Scientist: The target is putative 2'-deoxynucleoside 5'-phosphate N-hydrolase 1 from Chromadorea: VFILLLGMRIYFCGSIRAGRSDANLYKEIIAKLSGYGEVLTEHIGLDEPWNAPHLCAFASGQGSIDKDKCIFETDMNWLHSSNVVVAECTVPSLGVGFELGVAWKLDLPTLVLYRPADAHVSGLSALIRGAPSKKWHIVDYKGINDLDEYFTSFFTQYAPKK

The starting nanobody, numbered sequentially, is: EVQLVESGGGLVQPGGSLRLSCAASGFTGNVIFMGWFRQAPGQEREFVALIFFTFGSTDYEDSAKGRFTISRDNAKNTVYLQMNSLKPEDTGVYFCAARAPEAGSGALANYWGQGTQVTVSS

The two are predicted to dock like this:
Amino acid sequence: VFILLLGMRIYFCGSIRAGRSDANLYKEIIAKLSGYGEVLTEHIGLDEPWNAPHLCAFASGQGSIDKDKCIFETDMNWLHSSNVVVAECTVPSLGVGFELGVAWKLDLPTLVLYRPADAHVSGLSALIRGAPSKKWHIVDYKGINDLDEYFTSFFTQYAPKK
Amino acid sequence: EVQLVESGGGLVQPGGSLRLSCAASGFTGNVIFMGWFRQAPGQEREFVALIFFTFGSTDYEDSAKGRFTISRDNAKNTVYLQMNSLKPEDTGVYFCAARAPEAGSGALANYWGQGTQVTVSS
């Protein structure tokens, strides 16, 4: 258990346009994931994700760093440096889709979380659900209490081993 | 310990050129970006240019566009600012800056160099 916390960098994806209830769910997911390692993309759980601290670090009123470039580069840097990816895909998001495409190309272990009962009628995209890889895991779940066993299984499988 | 060491500043006539360098060491994680800020006497530090490390994207303040070019040596943690068509308004202390994870915590933090003087005067 303690060994699972060392060296694990977890990239978490979720829709920044998710409603209030999904924003709270994302905070709970991040809290659970923090038991397995360092969670990257902490801004997803914030009430105002577009104001993430990395954007404000140098913005003292003397010209502005391009917000979109900063978000893209920060998130891609984190994703490229991650050991695993966890994505909540119930609310459709072009950003999450883009991040998952990169994760697949990088061959990162990926856990996709989906709630069919709460989802858009079109369902989870075939490009996500059907991606070929032994490291690509799709989990249909109902609520936060279902996730502990899936996280235990996933992180046990991909924890650093020596 | 993180260190940012600037060099290349000096005195130059209007219309001239200078190339600043910033050598970085001591980072324990991936650098997000490095860049340059400048501070004229009695003024606040202002953004000049930065380069993101993952894909090499750059950003510039408006007056630097077309005159300044930020670049990086892929083999080194060294960032350069090529400054052309210099104006007296470019005079100031140029600080190298970086955003990267802190050792230990991993939280993103900002780092500053000591600065190098650029003076544009006839």
């Amino acid at each position: 258990v303690f060994i699972l916390l060392l060296g694990m960098r977890i990239y978490f994806c979720g829709s920044i346009r998710a409603g209030r209830s999904d924003a709270n769910l994302y905070k709970e997911i991040i809290a659970k994931l923090s038991g397995y390692g360092e969670v990257l993309t902490e801004h997803i759980g914030l009430d105002e994700p577009w104001n993430a601290p990395h954007l404000c670090a140098f913005a003292s009123g003397q010209g502005s760093i391009d917000k979109d470039k900063c978000i893209f580069e920060t998130d891609m840097n984190w994703l490229h440096s991650s050991n695993v990816v966890v994505a909540e895909c119930t609310v459709p998001s072009l950003g999450v889709g883009f991040e998952l495409g990169v994760a697949w190309k990088l061959d990162l272990p990926t856990l996709v979380l989906y709630r069919p009962a709460d989802a858009h009628v079109s369902g989870l995209s075939a490009l996500i659900r059907g991606a070929p890889s032994k490291k690509w895991h799709i989990v249909d779940y109902k609520g936060i209490n279902d996730l502990d066993e899936y996280f235990t299984s996933f992180f046990t499988q991909y924890a650093p081993k020596k | 310990e993180v260190q940012l060491v600037e060099s290349g500043g000096g005195l130059v006539q209007p219309g001239g050129s200078l190339r600043l360098s910033c050598a970085a060491s001591g980072f324990t994680g991936n650098v997000i970006f490095m860049g340059w800020f400048r501070q004229a006497p009695g003024q606040e530090r202002e953004f000049v240019a930065l380069i993101f490390f993952t894909f090499g994207s750059t950003d510039y303040e408006d007056s630097a566009k077309g005159r300044f070019t930020i670049s990086r040596d892929n083999a080194k943690n060294t960032v350069y600012l090529q400054m052309n068509s210099l104006k007296p308004e470019d005079t100031g202390v140029y600080f190298c800056a970086a955003r990267a994870p802190e050792a230990g915590s991993g939280a993103l933090a900002n780092y500053w160099g000591q600065g190098t003087q650029v003076t544009v005067s006839s």

Colleague: All structures and outcomes here are computed predictions, unconfirmed by experiment.

Scientist: Assume V to H at position 31, where the binder's CDR1 valine grazes target N77. Is binding predicted to drop?

Colleague: Yes, it's predicted to drop. No reliable pose emerges to explain why, and the starting design remains our template.

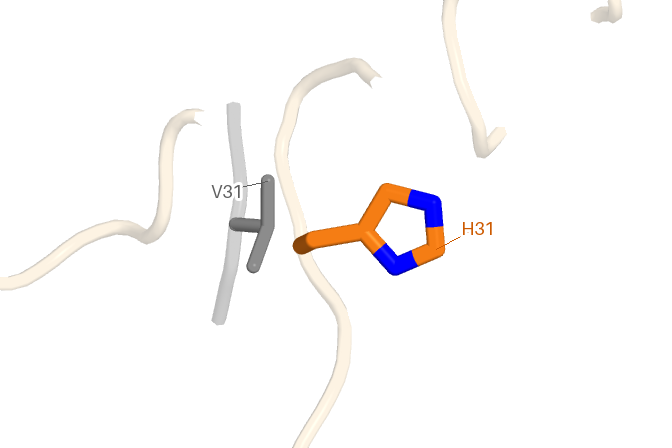
V to H at position 31, with the old side chain gray and the new orange; target residues, otherwise blue, are too distant to appear. Throughout, dashed lines are the polar contacts of just the one model drawn; a bond that most other predictions lack is treated as absent in the text.

Scientist: Assess V to D at position 31, F to W at 33 and R to L at 99. The originals meet target N77, F58 and H54, respectively.

Colleague: Predicted affinity holds, so the template stays. All three replacements only brush the target, and binder F55 and A97 lose their packing on target H80 and F58.

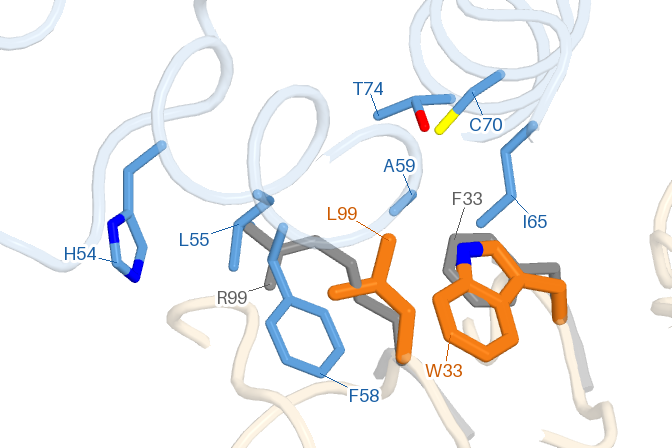
R to L at 99 and F to W at 33, near target H54, F58, C70 and T74.

Scientist: I to L at position 32, F to P at 55 and A to T at 98: good or bad idea? I32 rests against target T74 and N77, F55 against F72, E73, M76 and H80, and A98 grazes F58.

Colleague: Bad; predicted binding falls sharply, with no dependable pose. Proline may strip aromatic packing from the target helix, but the edits aren't separated.

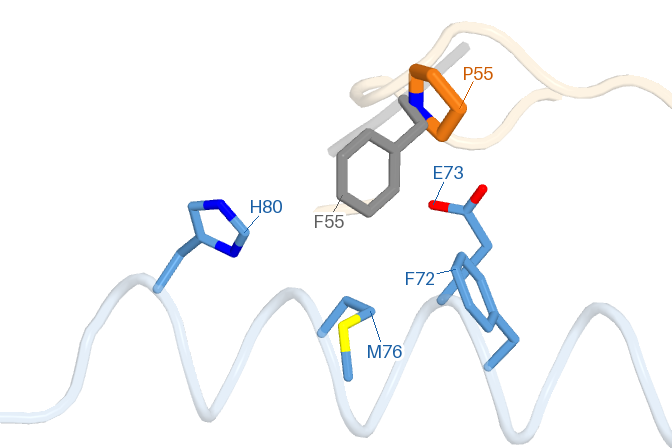
F to P at 55, overlaid on the earlier pose beside target F72, E73, M76 and H80.

Scientist: Summarise the consequence of F to Y at position 52, in CDR2. The phenylalanine lies against target K69, C70 and E73.

Colleague: Greatly enhanced predicted binding, so Y52 enters the template. It keeps the same neighbours, and its hydroxyl plausibly suits their polar surroundings, though the contacts don't explain so large a gain.

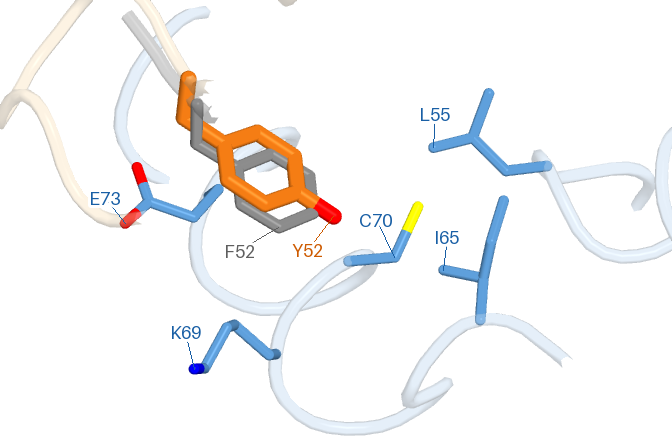
F to Y at 52, beside target K69, C70 and E73.

Scientist: Assume N to P at position 30, P to N at 101 and A to R at 107. N30 skims target N77 and S81; the other two, in CDR3, lack steady contacts. Does predicted binding drop?

Colleague: No, it's predicted to rise, and all three carry forward. P30 rests on target R9, N101 hydrogen-bonds to target R9, N77 and W78, and R107 grazes target E42. The binder's G104 and S105 backbones also bond to target E38. Anchoring CDR3 probably helps, though no single edit earns the credit.

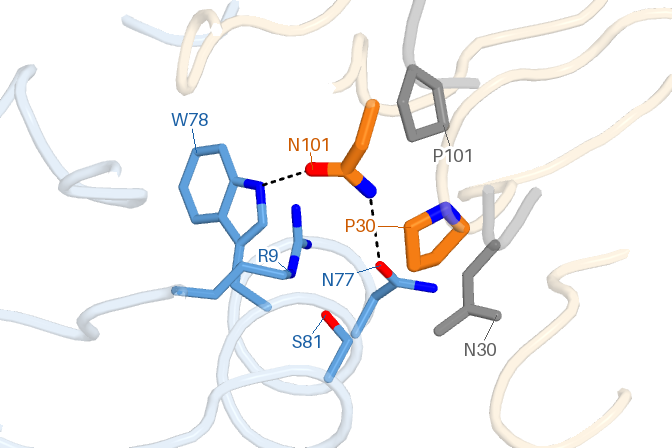
N to P at 30 and P to N at 101, near target R9, N77, W78 and S81.

Scientist: Is R to G at position 99 likely to gain or lose affinity? The arginine now leans on target L55.

Colleague: It's predicted to lose a great deal. Glycine makes no lasting contact, and binder N101 and L108 let go of target N77 and W78, respectively. Removing the side chain may loosen CDR3.

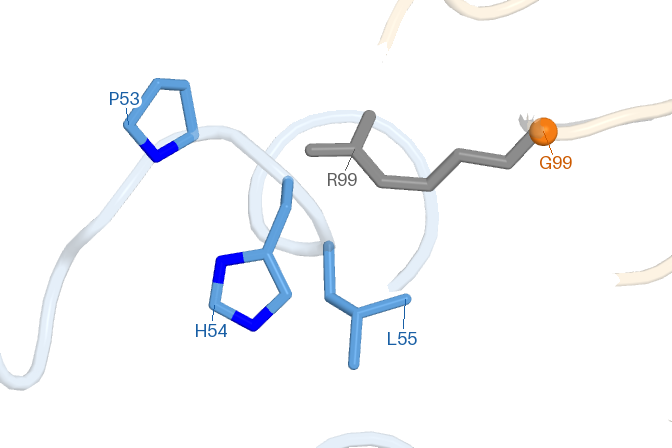
R to G at 99, near target P53, H54 and L55.

Scientist: E to P at position 102, which just brushes target E38: good or bad idea?

Colleague: Neither; predicted binding holds, and the template stays. Proline brushes E38 too. Binder N101 trades bonds to target N77 and W78 for one to E38, perhaps partly compensating.

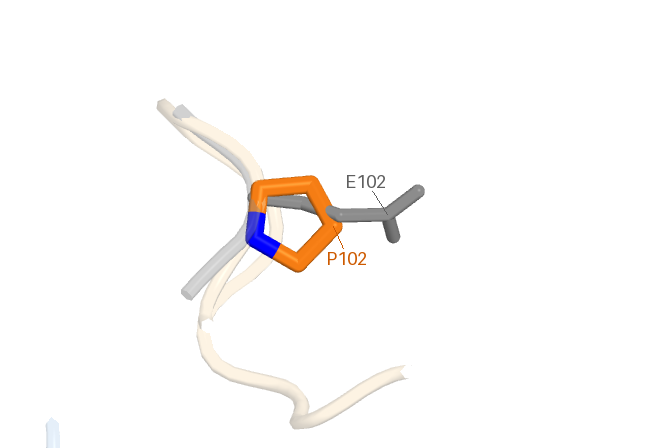
E to P at 102, with no target residue close enough to draw.

Scientist: What follows from A to W at position 97, which sits against target F58?

Colleague: Essentially unaltered predicted binding, so it isn't kept. Tryptophan still meets F58, but the pose shifts. The binder's framework gains contacts with target S60, G61 and Q62 while its W112 leaves F58, possibly an even trade.

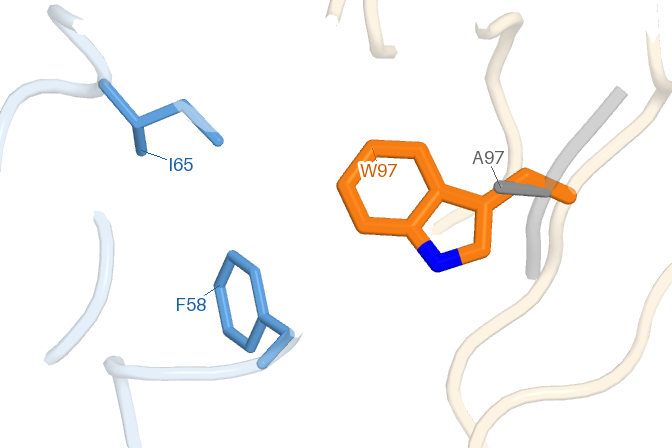
A to W at 97, beside target F58 and I65.

Scientist: Assume D to R at position 59 and R to N at 99. D59 hydrogen-bonds to target D66's backbone, and R99 touches target L55. Is a drop predicted?

Colleague: Yes, a steep one, with no trustworthy pose. Arginine might repel nearby target K69, or asparagine might pack poorly; this round can't distinguish them.

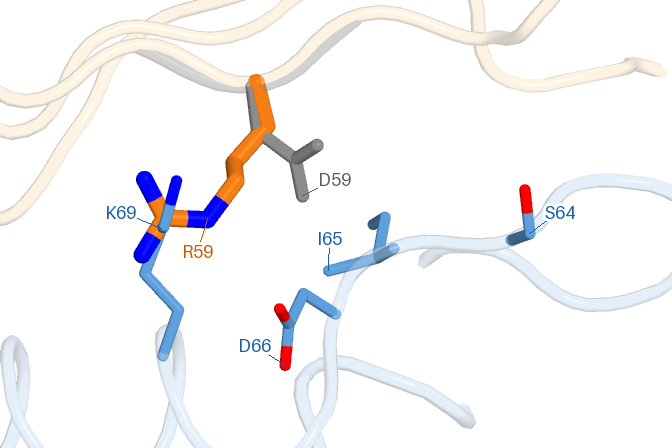
D to R at 59, overlaid on the earlier pose near target D66 and K69.

Scientist: Assess D to N at position 59 alone, starting from that same backbone bond.

Colleague: Affinity is expected to hold, leaving the template unchanged. N59 bonds to the backbones of target S64 and D66 and nestles against I65, so the negative charge seems dispensable.

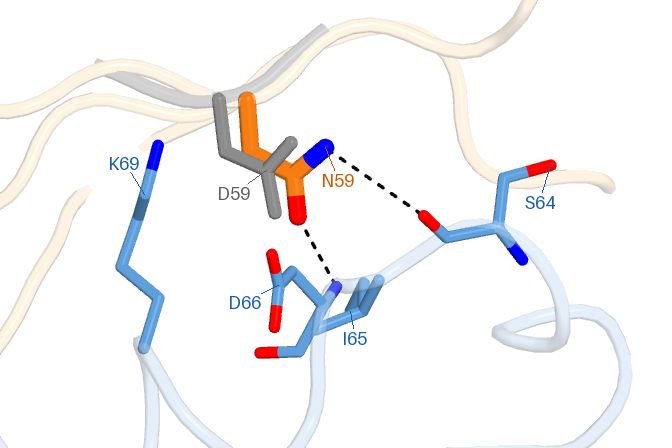
D to N at 59, beside target S64, I65 and D66.

Scientist: R to L at position 99 with E to P at 102: good or bad idea? R99 meets target L55, and E102 skims target E38.

Colleague: Good; predicted affinity rises, and both join the template. In a shifted pose, L99 presses against target F58 and binder Y52 bonds to target C70's backbone. P102 still skims E38. Since proline alone is neutral, leucine's hydrophobic packing probably contributes, though it brings no net gain with its round two companions.

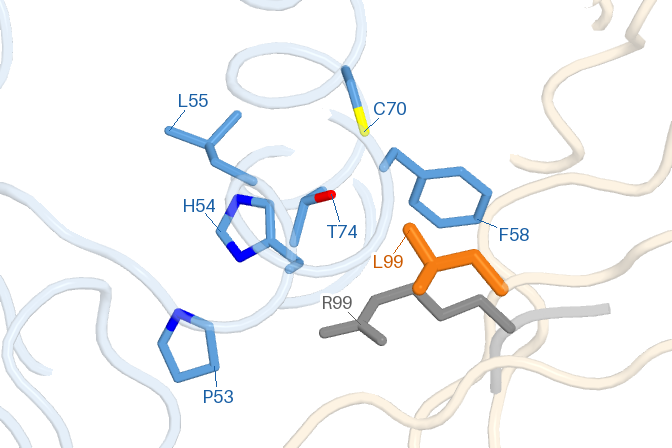
R to L at 99, near target L55 and F58.

Scientist: Summarise Y to W at position 52 with N to S at 101. Y52 holds target K69, C70 and E73; N101 now bonds to target R9 and E38.

Colleague: Reduced predicted binding. W52 additionally reaches target C56 and I65 but lacks the C70 bond, while S101 switches to target W78. The extra packing apparently can't replace the original hydrogen bonds, though either edit could be responsible.

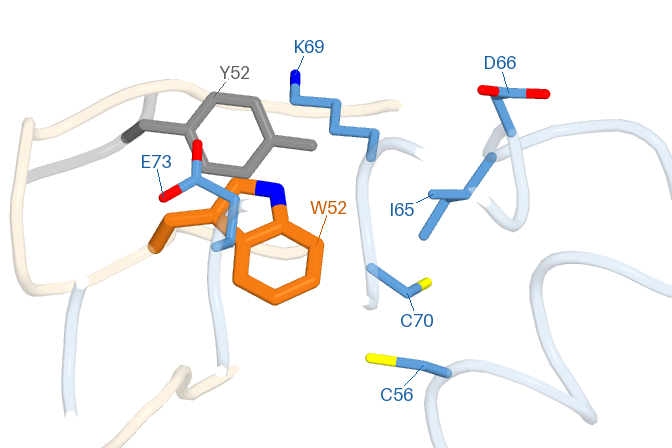
Y to W at 52, among target C56, I65, K69, C70 and E73.

Scientist: Assume N to R at position 101, replacing that partner of target R9 and E38. Does predicted binding fall?

Colleague: Yes, it's predicted to fall. Arginine forms a salt bridge with target E38 and lies against L40 and W78, but brings positive charge beside R9. That repulsion may outweigh the gains, and binder P30 loses R9 too.

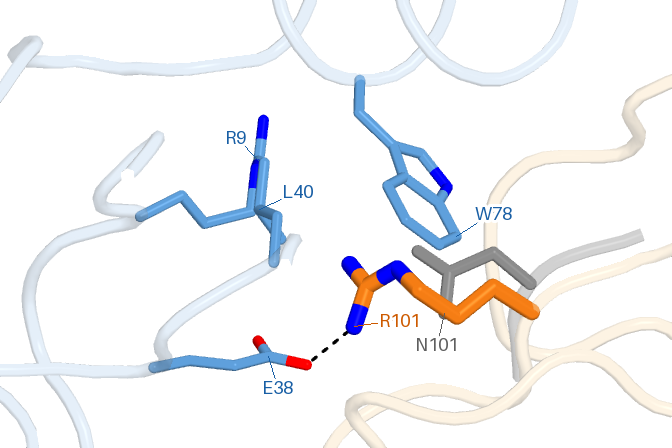
N to R at 101, among target R9, E38, L40 and W78.

Scientist: Gain or loss for I to T at position 32, G to N at 106 and R to I at 107? I32 contacts target T74 and N77, G106's backbone bonds to target E38, and R107 has no steady partner.

Colleague: A predicted loss. T32 keeps only T74, N106 bonds to target V39's backbone and meets L40 and I44, and I107 grazes I44. Reduced helix packing may matter, but no edit is isolated.

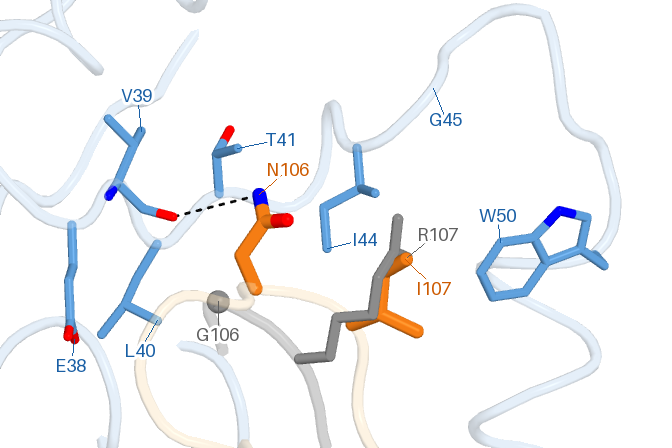
G to N at 106 and R to I at 107, near target E38, V39, L40 and I44.

Scientist: Y to R at position 52: good or bad idea? The tyrosine spans target K69, C70 and E73, bonding to C70's backbone.

Colleague: Bad; modelled binding drops sharply. Arginine still touches K69 and E73, but leaves C70 and bonds to target D66's backbone as the pose shifts. This spot seems to prefer an aromatic ring.

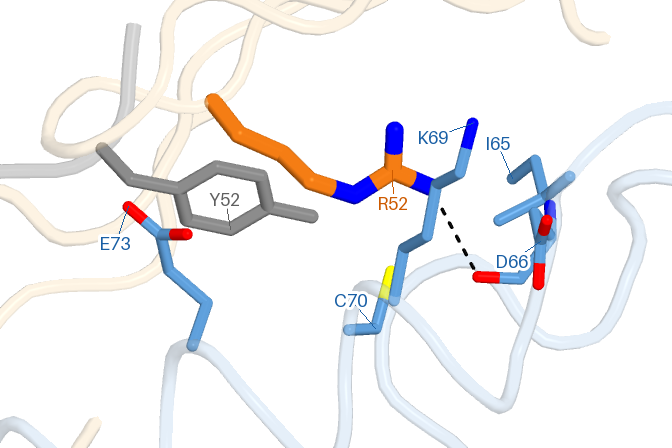
Y to R at 52, near target D66, K69, C70 and E73.

Scientist: Summarise I to L at position 32 with N to D at 101. I32 meets target T74 and N77; N101 bonds to target R9 and E38.

Colleague: Greatly reduced predicted binding. L32 keeps both contacts, whereas D101 only brushes target R9 and W78, and binder G104 loses its bond to E38. Repulsion between aspartate and E38 is plausible, though leucine may contribute.

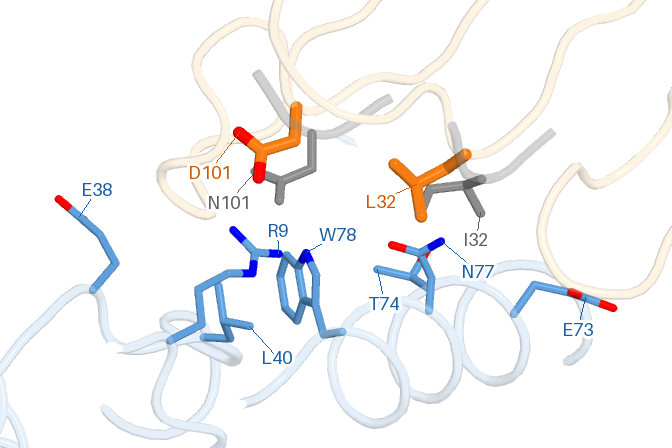
I to L at 32 and N to D at 101, near target R9, E38, T74 and N77.

Scientist: Assume L to N at position 99 and N to P at 101. L99 rests on target F58, and N101 links target R9 and E38. Is binding predicted to drop?

Colleague: Yes, heavily. The pose shifts, N99 scarcely reaches F58, and P101 has no stable contact. Losing hydrophobic packing and hydrogen bonds together probably explains it.

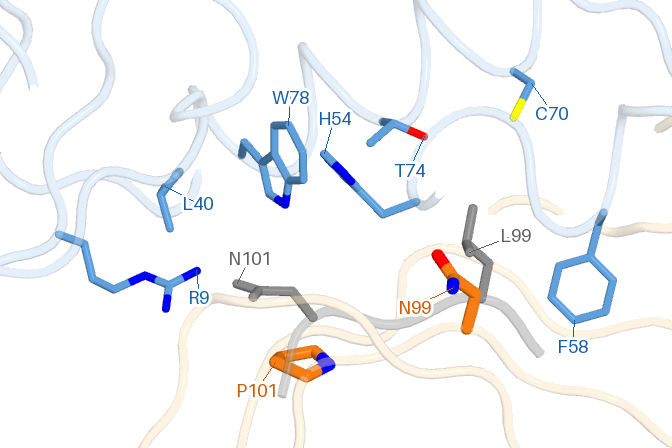
L to N at 99 and N to P at 101, near target R9, F58 and W78.

Scientist: Which design comes out best?

Colleague: The round eleven template, carrying P30, Y52, L99, N101, P102 and R107, is predicted to bind far better than the start, with a confidently modelled interface: EVQLVESGGGLVQPGGSLRLSCAASGFTGPVIFMGWFRQAPGQEREFVALIYFTFGSTDYEDSAKGRFTISRDNAKNTVYLQMNSLKPEDTGVYFCAALANPAGSGRLANYWGQGTQVTVSS

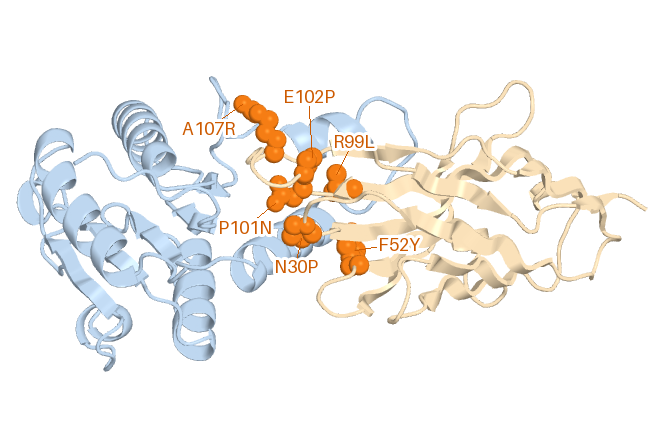
The final complex, with the target pale blue, the binder pale orange and changed side chains as orange spheres.

Scientist: What does this target want from a binder?

Colleague: The predictions favor tyrosine at binder position 52, offering a ring and a hydrogen bond to the target helix around C70, with binder I32 and F55 packing further along it. Around target F58 and I65, they favor hydrophobic side chains, supplied by binder F33, F37, F47, L50 and L99. At target R9 and E38, they favor neutral asparagine at binder position 101, supported by backbone bonds from positions 104 to 106 to E38.

They disfavor histidine at 31, glycine at 99 and arginine at 52 or 101. Proline at 55 and serine, aspartate or proline at 101 also look risky, though that evidence comes only from combined edits.